Improving a nanobody against an ATP-binding protein, one mutant at a time

The target is an ATP-binding protein from Sphingomonas; the sequence shown may be only one domain of it. The binder is a nanobody, a single antibody domain of 115 residues that reaches its target mainly through three loops, CDR1, CDR2 and CDR3. Every structure and every binding outcome described here is computed, and none has been measured.

Target sequence: MTLIVVHGAESTGKTTLGRELASAHGGLFLPEFGRTWCEIFGTDCTAEDLVEIGQYQQRNIEEALADRPFVISDTDSLMTAAWAEMMLGAVPPELLGARKADLYLHCAIDVPFVDDGLRIFGNPVERQRFDSIARQVLEEAGVRVLEVSGNWDHRLAIASAAVEELLSAAKA

Starting nanobody: QVQLQESGGGLVQAGGSLRLSCAVSGIDFDEASMYWYRQAPGKQRELVAIIFRSGRKGYADSAKGRFTISRDNTKNTVYLQMDNLKPEDTAVYYCNALYDNEFYWGQGTQVTVSS

A model of the two together, with the target as the first chain:
Amino acid sequence: MTLIVVHGAESTGKTTLGRELASAHGGLFLPEFGRTWCEIFGTDCTAEDLVEIGQYQQRNIEEALADRPFVISDTDSLMTAAWAEMMLGAVPPELLGARKADLYLHCAIDVPFVDDGLRIFGNPVERQRFDSIARQVLEEAGVRVLEVSGNWDHRLAIASAAVEELLSAAKA
Amino acid sequence: QVQLQESGGGLVQAGGSLRLSCAVSGIDFDEASMYWYRQAPGKQRELVAIIFRSGRKGYADSAKGRFTISRDNTKNTVYLQMDNLKPEDTAVYYCNALYDNEFYWGQGTQVTVSS
Repeated sequence: MTLIVVHGAESTGKTTLGRELASAHGGLFLPEFGRTWCEIFGTDCTAEDLVEIGQYQQRNIEEALADRPFVISDTDSLMTAAWAEMMLGAVPPELLGARKADLYLHCAIDVPFVDDGLRIFGNPVERQRFDSIARQVLEEAGVRVLEVSGNWDHRLAIASAAVEELLSAAKA
Repeated sequence: QVQLQESGGGLVQAGGSLRLSCAVSGIDFDEASMYWYRQAPGKQRELVAIIFRSGRKGYADSAKGRFTISRDNTKNTVYLQMDNLKPEDTAVYYCNALYDNEFYWGQGTQVTVSS
């Protein structure tokens, strides 16, 4: 079973990258439950909201891995932990104990922010701070991370190569 | 053994109403978050409504103003009142629980809205 997570701040193209990689390599793409949540309740989340978001996402990941050999998830509970640190200044421990992915693709903020009414932290200082928190959460979890930056073709090429390497290693 | 059993579906004319029920056994219902999903033929399953253990509610845009989720903890039952039904509401409706980090799903109940 192989799990890859796309991770990063808003407007970094992480969702598009995750969909393209899943399509190109025969994986299942899991959308971000936190996006669905915000469409219903808005972006002003309590700690209890973030725990629900994170737990729902992790349950989706576990069920997908039980059914499919290769899954790319649009975030996991570690991204929810970054939201919790940014919004609340504390991370509920429930967000940290779940299964970790085999690879995290951290999508850089070197692309323009696009405001769709549900995305926050678009101010350059806030966006940079959120990106730093997202990196720190991955570092503290001790997971394998690949930085994804540059134009679309470069990001897709680097990420695809890493996916191919990971899938080849899983067959050994 | 956990069981979620939906009921209350059927055929209804556009503009009509239905009330769906989902009876839950085998978990501590008071501690469960309850969800209604639906799946139309050839489409992905989509979230319709959520109700937390606290009674806080939320609705997808397609349901706002027409559907009401509620729960009765004395009967271990969650409800979806659907008013002003439209043909595009035609789907199988599923009850879903998130409890103790596990999903539990019902088998679904068919709702068909005729023009």

Numbering runs sequentially along each chain, so the nanobody numbers do not follow an antibody scheme. The nanobody sits on a helical surface of the target with two characters. One part is greasy and aromatic, with T36, W37, I40 and F41. The other is polar and charged, with D49, E52, Y56, R59, N60 and E63. In the starting model, CDR2 covers the greasy part: the binder's I50 and F52 lie there, while its R56 forms a salt bridge with target D49. CDR1 offers S33 and Y35 to target E52. CDR3 covers the far end, around target Y56 and R59. Framework residues Y37 and L47 add support from the side.

Each mutant below is compared with the template, meaning the best design so far. The starting nanobody is the first template.

1. Mutant 1 carries two substitutions, G58D in CDR2 and F103Q in CDR3. Mutant versus template: predicted worse. The template stays as it is. In it, G58 makes only slight contact with target I40 and F41, while F103 lies against Y56, R59, N60 and E63. The model places neither new side chain with confidence. D58 would put a negative charge beside greasy residues, which may hurt, but the two substitutions are not separated here.

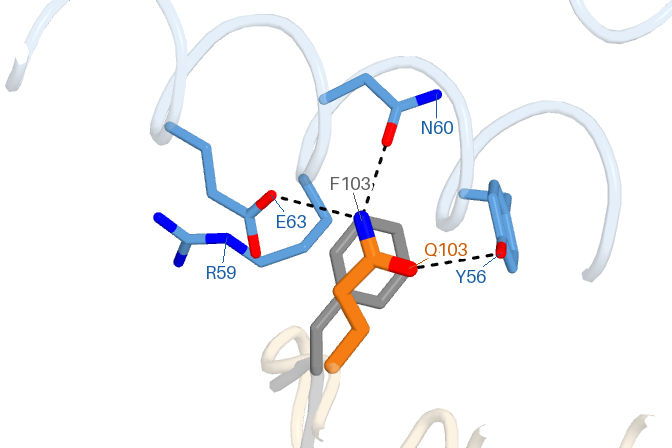
Close-up of F103Q, with the old side chain in gray, the new one in orange and target residues Y56, R59, N60 and E63 in blue. Only one of the repeated predictions is pictured each time, with dashes for its possible hydrogen bonds; only those that persist from model to model count as bonds in the text.

2. Mutant 2 carries R56K in CDR2. Once R56K is in the sequence, predicted affinity is lower, and the template is kept. R56 rests on target F41 and forms a salt bridge with D49. K56 keeps the positive charge, yet the model finds no reliable position for it. Charge alone therefore does not seem to be enough; arginine's larger, flatter charged group probably suits a place that is both greasy and acidic.

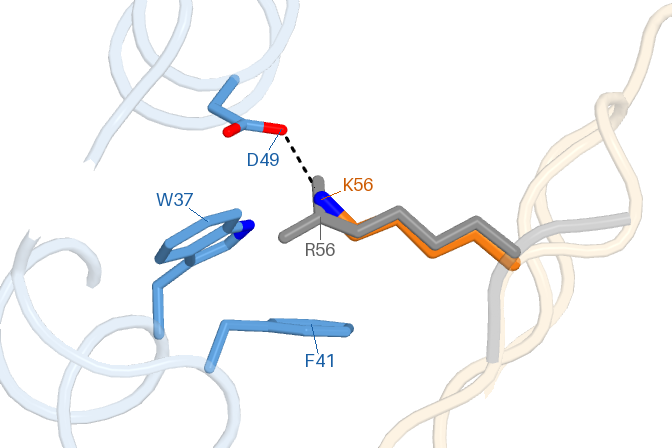
Close-up of R56K near target residues W37, F41 and D49.

3. Mutant 3 pairs G58M in CDR2 with F103R in CDR3. On the target, this is a probable impairment, so neither substitution is carried forward. G58 has only its light contact with I40 and F41 to lose, whereas F103 covers Y56, R59, N60 and E63. Both new side chains are left without a dependable placement. R103 would bring a positive charge close to the target's own R59, a plausible source of repulsion, although M58 could share the blame.

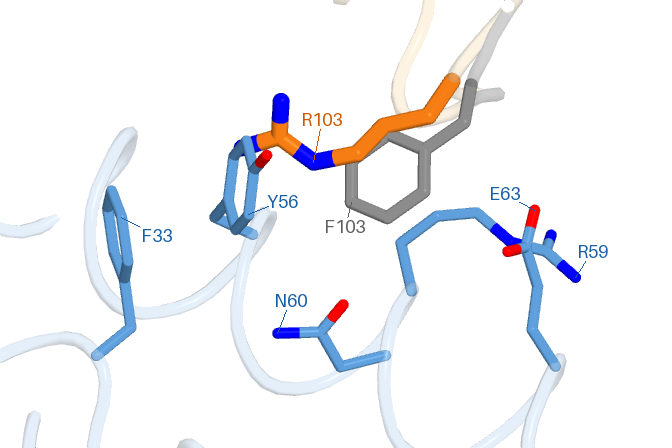
Close-up of F103R, laid onto the earlier design's pose, with target residues F33, Y56, R59, N60 and E63.

4. Mutant 4 carries N96T in CDR3. With N96T, the binder is predicted to hold the target far less tightly, and the template does not change. N96 makes a hydrogen bond to target Y56. T96 is also polar, but its position is uncertain in the model, so that bond cannot be counted on. Threonine has a hydroxyl where asparagine has a longer amide, and the likely lesson is that this spot needs the amide rather than just any polar group.

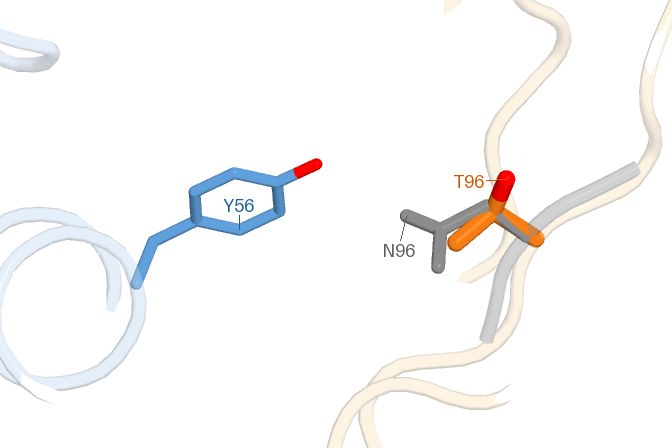
Close-up of N96T, laid onto the earlier design's pose, with target residue Y56.

5. Mutant 5 carries L98H in CDR3. Binding-wise, the L98H variant is predicted to be impaired, and L98 remains in the template. L98 lies against the ring of target Y56, a simple greasy contact. The model does not settle on a place for H98. Histidine is more polar than leucine, so it probably gives up some of the greasy character that this contact relies on.

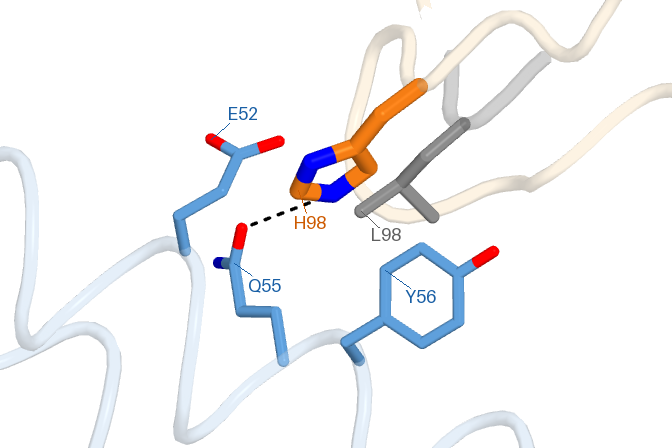
Close-up of L98H near target residues E52, Q55 and Y56.

6. Mutant 6 carries L98V, at the same CDR3 position. Mutant versus template: predicted worse, and leucine stays once more. The lost contact is again the one with target Y56, and V98 has no trustworthy placement either. Valine is as greasy as leucine but smaller, so the likely shortfall is size: greasiness helps here only if the side chain is large enough to cover the tyrosine.

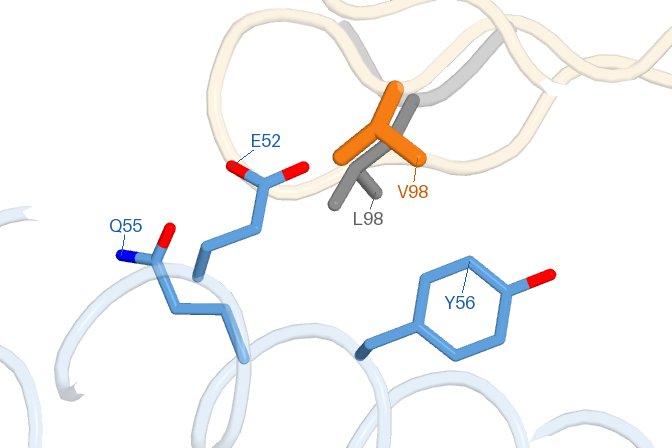
Close-up of L98V near target residues E52, Q55 and Y56.

7. Mutant 7 carries Y35L in CDR1. Once Y35L is in the sequence, predicted affinity is far lower, and the template is unchanged. Y35 does two jobs, hydrogen bonding to target E52 and lying against Y56. The model cannot place L35 confidently. Leucine is greasy but has neither a hydroxyl nor an aromatic ring, so it cannot make the hydrogen bond, which probably explains much of the loss.

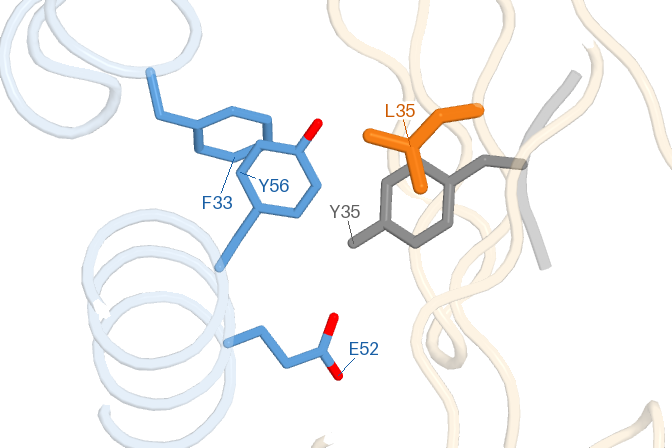
Close-up of Y35L near target residues F33, E52 and Y56.

8. Mutant 8 carries two neighboring CDR3 substitutions, E102Q and F103Q. On the target, this is a probable improvement, and a large one, so both glutamines enter the new template. E102 forms a salt bridge with target R59; Q102 has only a faint contact with it. F103 touches Y56, R59, N60 and E63; Q103 keeps just Y56 and R59. On paper the interface has lost contacts, so these do not explain the gain. Nor can it be assigned to either glutamine, since F103Q has appeared before only alongside G58D, in a mutant predicted to be worse.

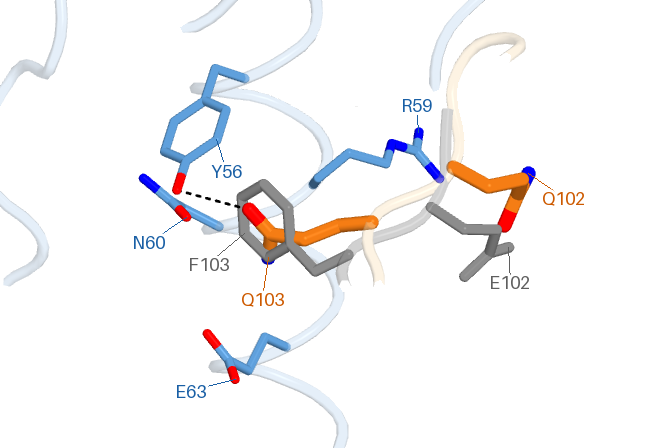
Close-up of E102Q and F103Q near target residues Y56, R59, N60 and E63.

9. Mutant 9 combines Y35N in CDR1 with R53T in CDR2. With this pair, the binder is predicted to hold the target far less tightly, and the template remains. Y35 still bonds to E52 and rests on Y56, while R53 forms a salt bridge with target E48. Neither replacement is placed with confidence. N35 has no aromatic ring and T53 has no charge to answer E48, so either could be responsible.

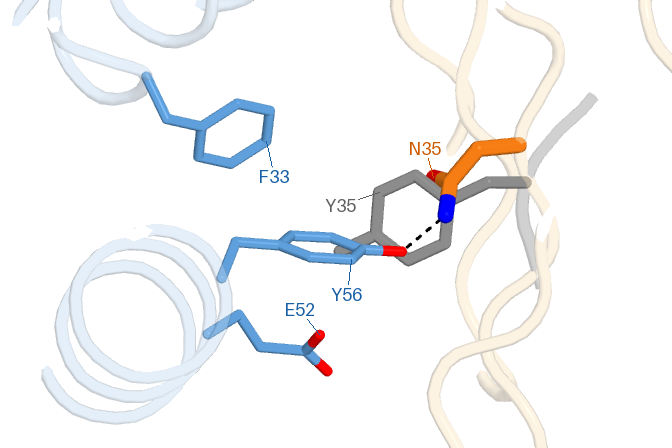
Close-up of Y35N near target residues F33, E52 and Y56.

10. Mutant 10 combines S33Y in CDR1 with K57R in CDR2. Binding-wise, the variant is predicted to be strongly impaired, and neither substitution is kept. S33 hydrogen bonds to target E52, and K57 only brushes F41. Both new side chains lack a reliable position. K57R preserves the charge, whereas S33Y puts a bulky ring where a small residue sat, so crowding at 33 is the likelier problem, though this mutant cannot prove it.

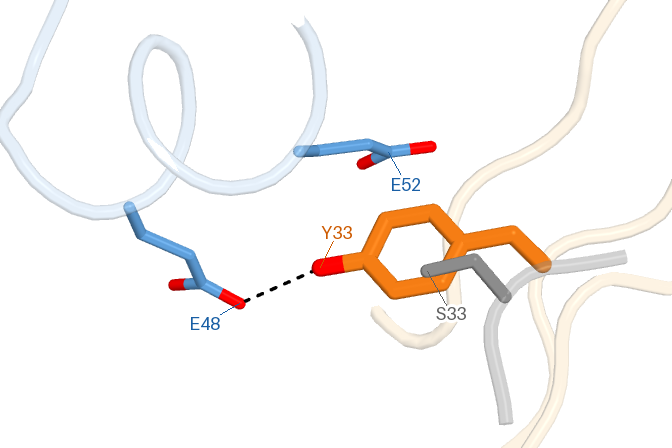
Close-up of S33Y near target residues E48 and E52.

11. Mutant 11 carries Q103H in CDR3. Mutant versus template: predicted far worse, so Q103 stays. In the template, Q103 lies against target Y56 and R59. The model is unsure where H103 goes. Both side chains are polar, so polarity alone cannot be what matters; the ring may simply fit less well than glutamine's flexible amide chain.

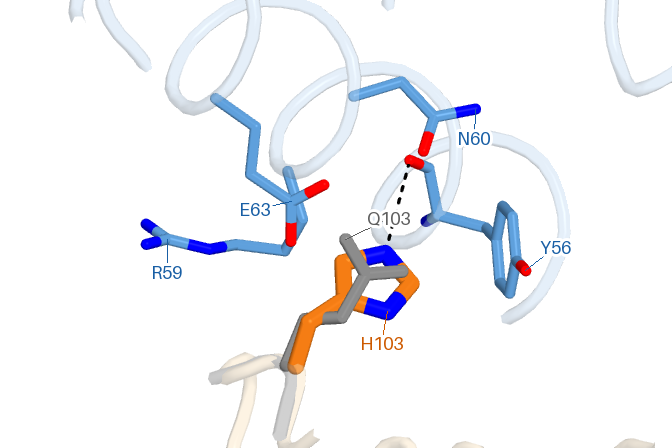
Close-up of Q103H near target residues Y56, R59, N60 and E63.

12. Mutant 12 combines Y59F in CDR2 with L98R in CDR3. Once both are in the sequence, predicted affinity is far lower, and the template holds. Y59 has a marginal contact with target I40, while L98 now lies against both E52 and Y56. Neither new side chain has a firm placement. Y59F removes only a hydroxyl, whereas L98R puts a charge in a greasy role, which makes R98 the stronger suspect without settling the matter.

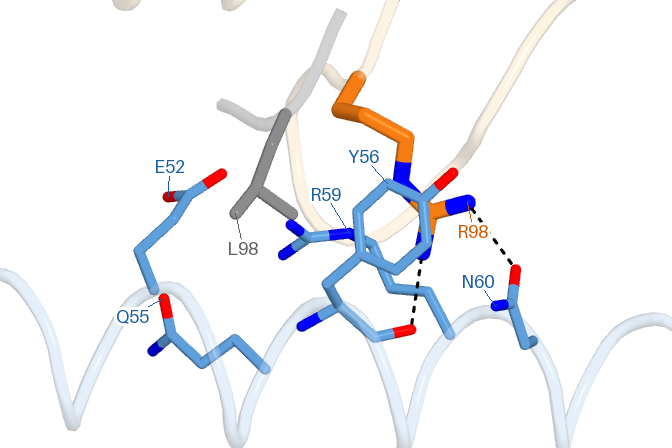
Close-up of L98R near target residues E52, Q55, Y56, R59 and N60.

13. Mutant 13 places two aromatic residues in CDR2, R53Y and G58F. On the target, this is a probable impairment, and a large one, so the template is retained. R53 holds its salt bridge with E48, and G58 lightly meets I40 and F41. The model commits to no position for either ring. Y53 cannot replace the lost positive charge, and F58 adds bulk where glycine has no side chain; the two effects remain entangled.

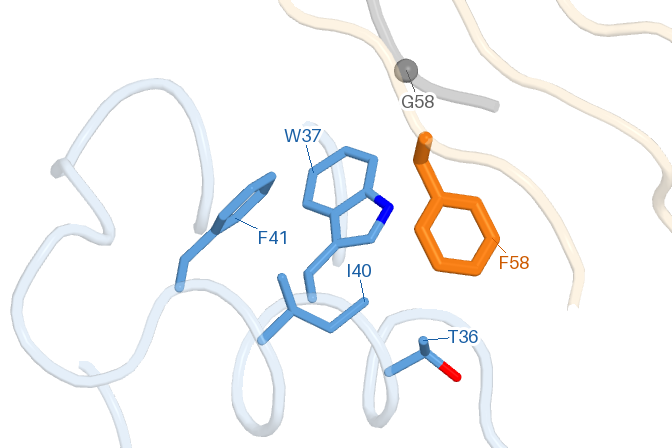
Close-up of G58F near target residues T36, W37, I40 and F41.

14. Mutant 14 carries S33P in CDR1. With S33P, the binder is predicted to hold the target less tightly, and serine is kept. S33 hydrogen bonds to target E52; P33 still touches E52 but only rests against it. L98 gains contact with Q55 and R59, while F52 loses its contact with E52. Proline's side chain has no polar group to offer the acidic E52, and the new contacts of L98 apparently do not make up for that.

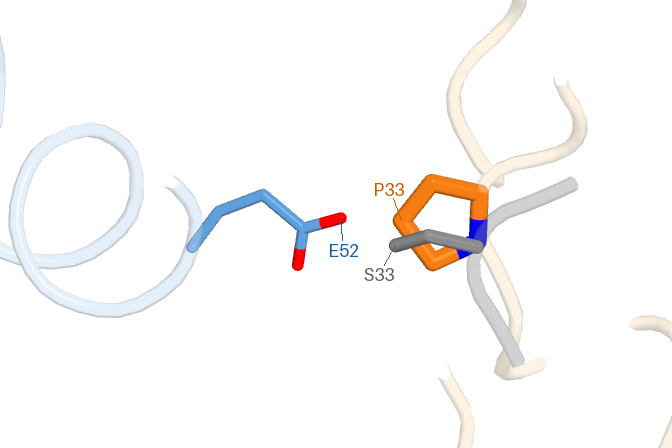
Close-up of S33P near target residue E52.

15. Mutant 15 carries Y59R in CDR2. Binding-wise, the Y59R variant is predicted to be impaired, and Y59 stays. Tyrosine and arginine alike make only a glancing contact with target I40. Elsewhere the model even gains contacts, with I50 reaching I40 and R56 reaching W37. Nothing in these contacts explains the weaker prediction.

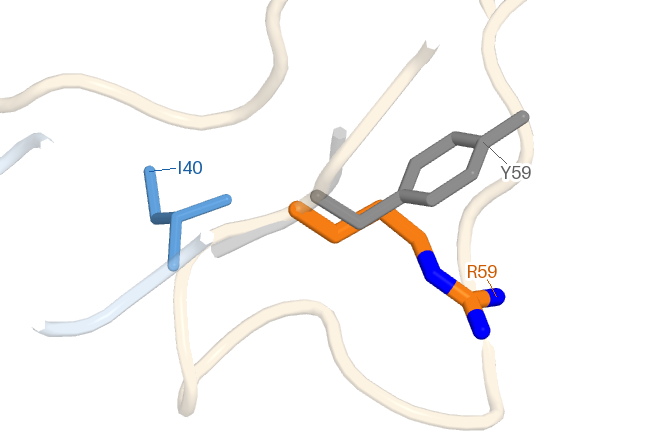
Close-up of Y59R near target residue I40.

16. Mutant 16 carries F52L in CDR2. Mutant versus template: predicted better, and L52 joins the template. F52 and L52 touch the same three target residues, W37, F41 and E52. The differences lie elsewhere: I50 now reaches I40, and Q103 forms a hydrogen bond with N60. A smaller greasy side chain may let its neighbors settle better, but that is only an inference.

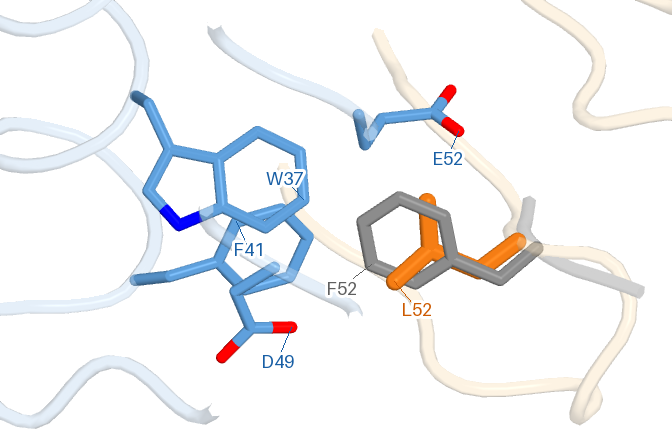
Close-up of F52L near target residues W37, F41, D49 and E52.

The best design overall is this last template, which carries F52L, E102Q and F103Q. It is predicted to bind far more tightly than the starting nanobody, and its modelled interface is confident.

Final nanobody: QVQLQESGGGLVQAGGSLRLSCAVSGIDFDEASMYWYRQAPGKQRELVAIILRSGRKGYADSAKGRFTISRDNTKNTVYLQMDNLKPEDTAVYYCNALYDNQQYWGQGTQVTVSS

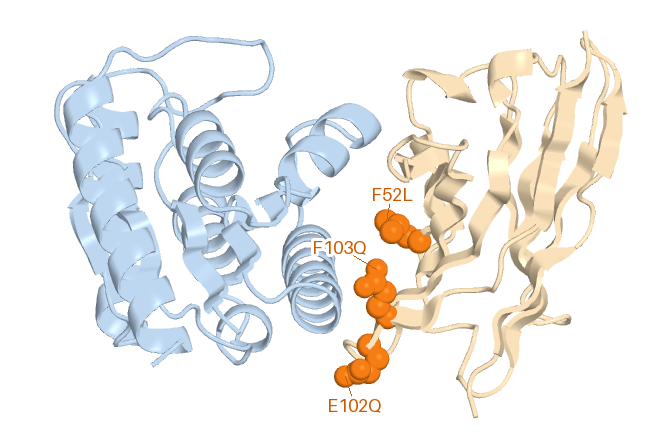
The whole final complex, with the target in pale blue, the binder in pale orange and the side chains that differ from the start as orange spheres.

What does this target want from a binder? Against its greasy patch of W37, I40 and F41, the predictions favor medium-sized greasy side chains at binder positions 50 and 52, with leucine preferred to phenylalanine at 52. Around that patch the target is acidic, and arginine answers it: R56 meets D49, and even lysine is predicted to be worse there. R53 meets E48, and both mutants that lose it are predicted to be far worse, though each carries a second substitution.

Near E52 and Y56, the predictions favor a small polar serine at 33, a tyrosine at 35 that can both hydrogen bond and stack its bulk against the target, an asparagine at 96 and a leucine at 98. At 98, a smaller or more polar residue is predicted to be worse, and a charged one fares badly in a double mutant.

Around R59 and N60, the glutamine pair at 102 and 103 is favored, but its benefit belongs to the pair until each is tested alone. With Q102 in place, histidine at 103 is predicted to be far worse than glutamine. Position 58 is best left as glycine for now, since every replacement there comes in a losing pair. Y59 is also best kept, even though its contacts do not show why.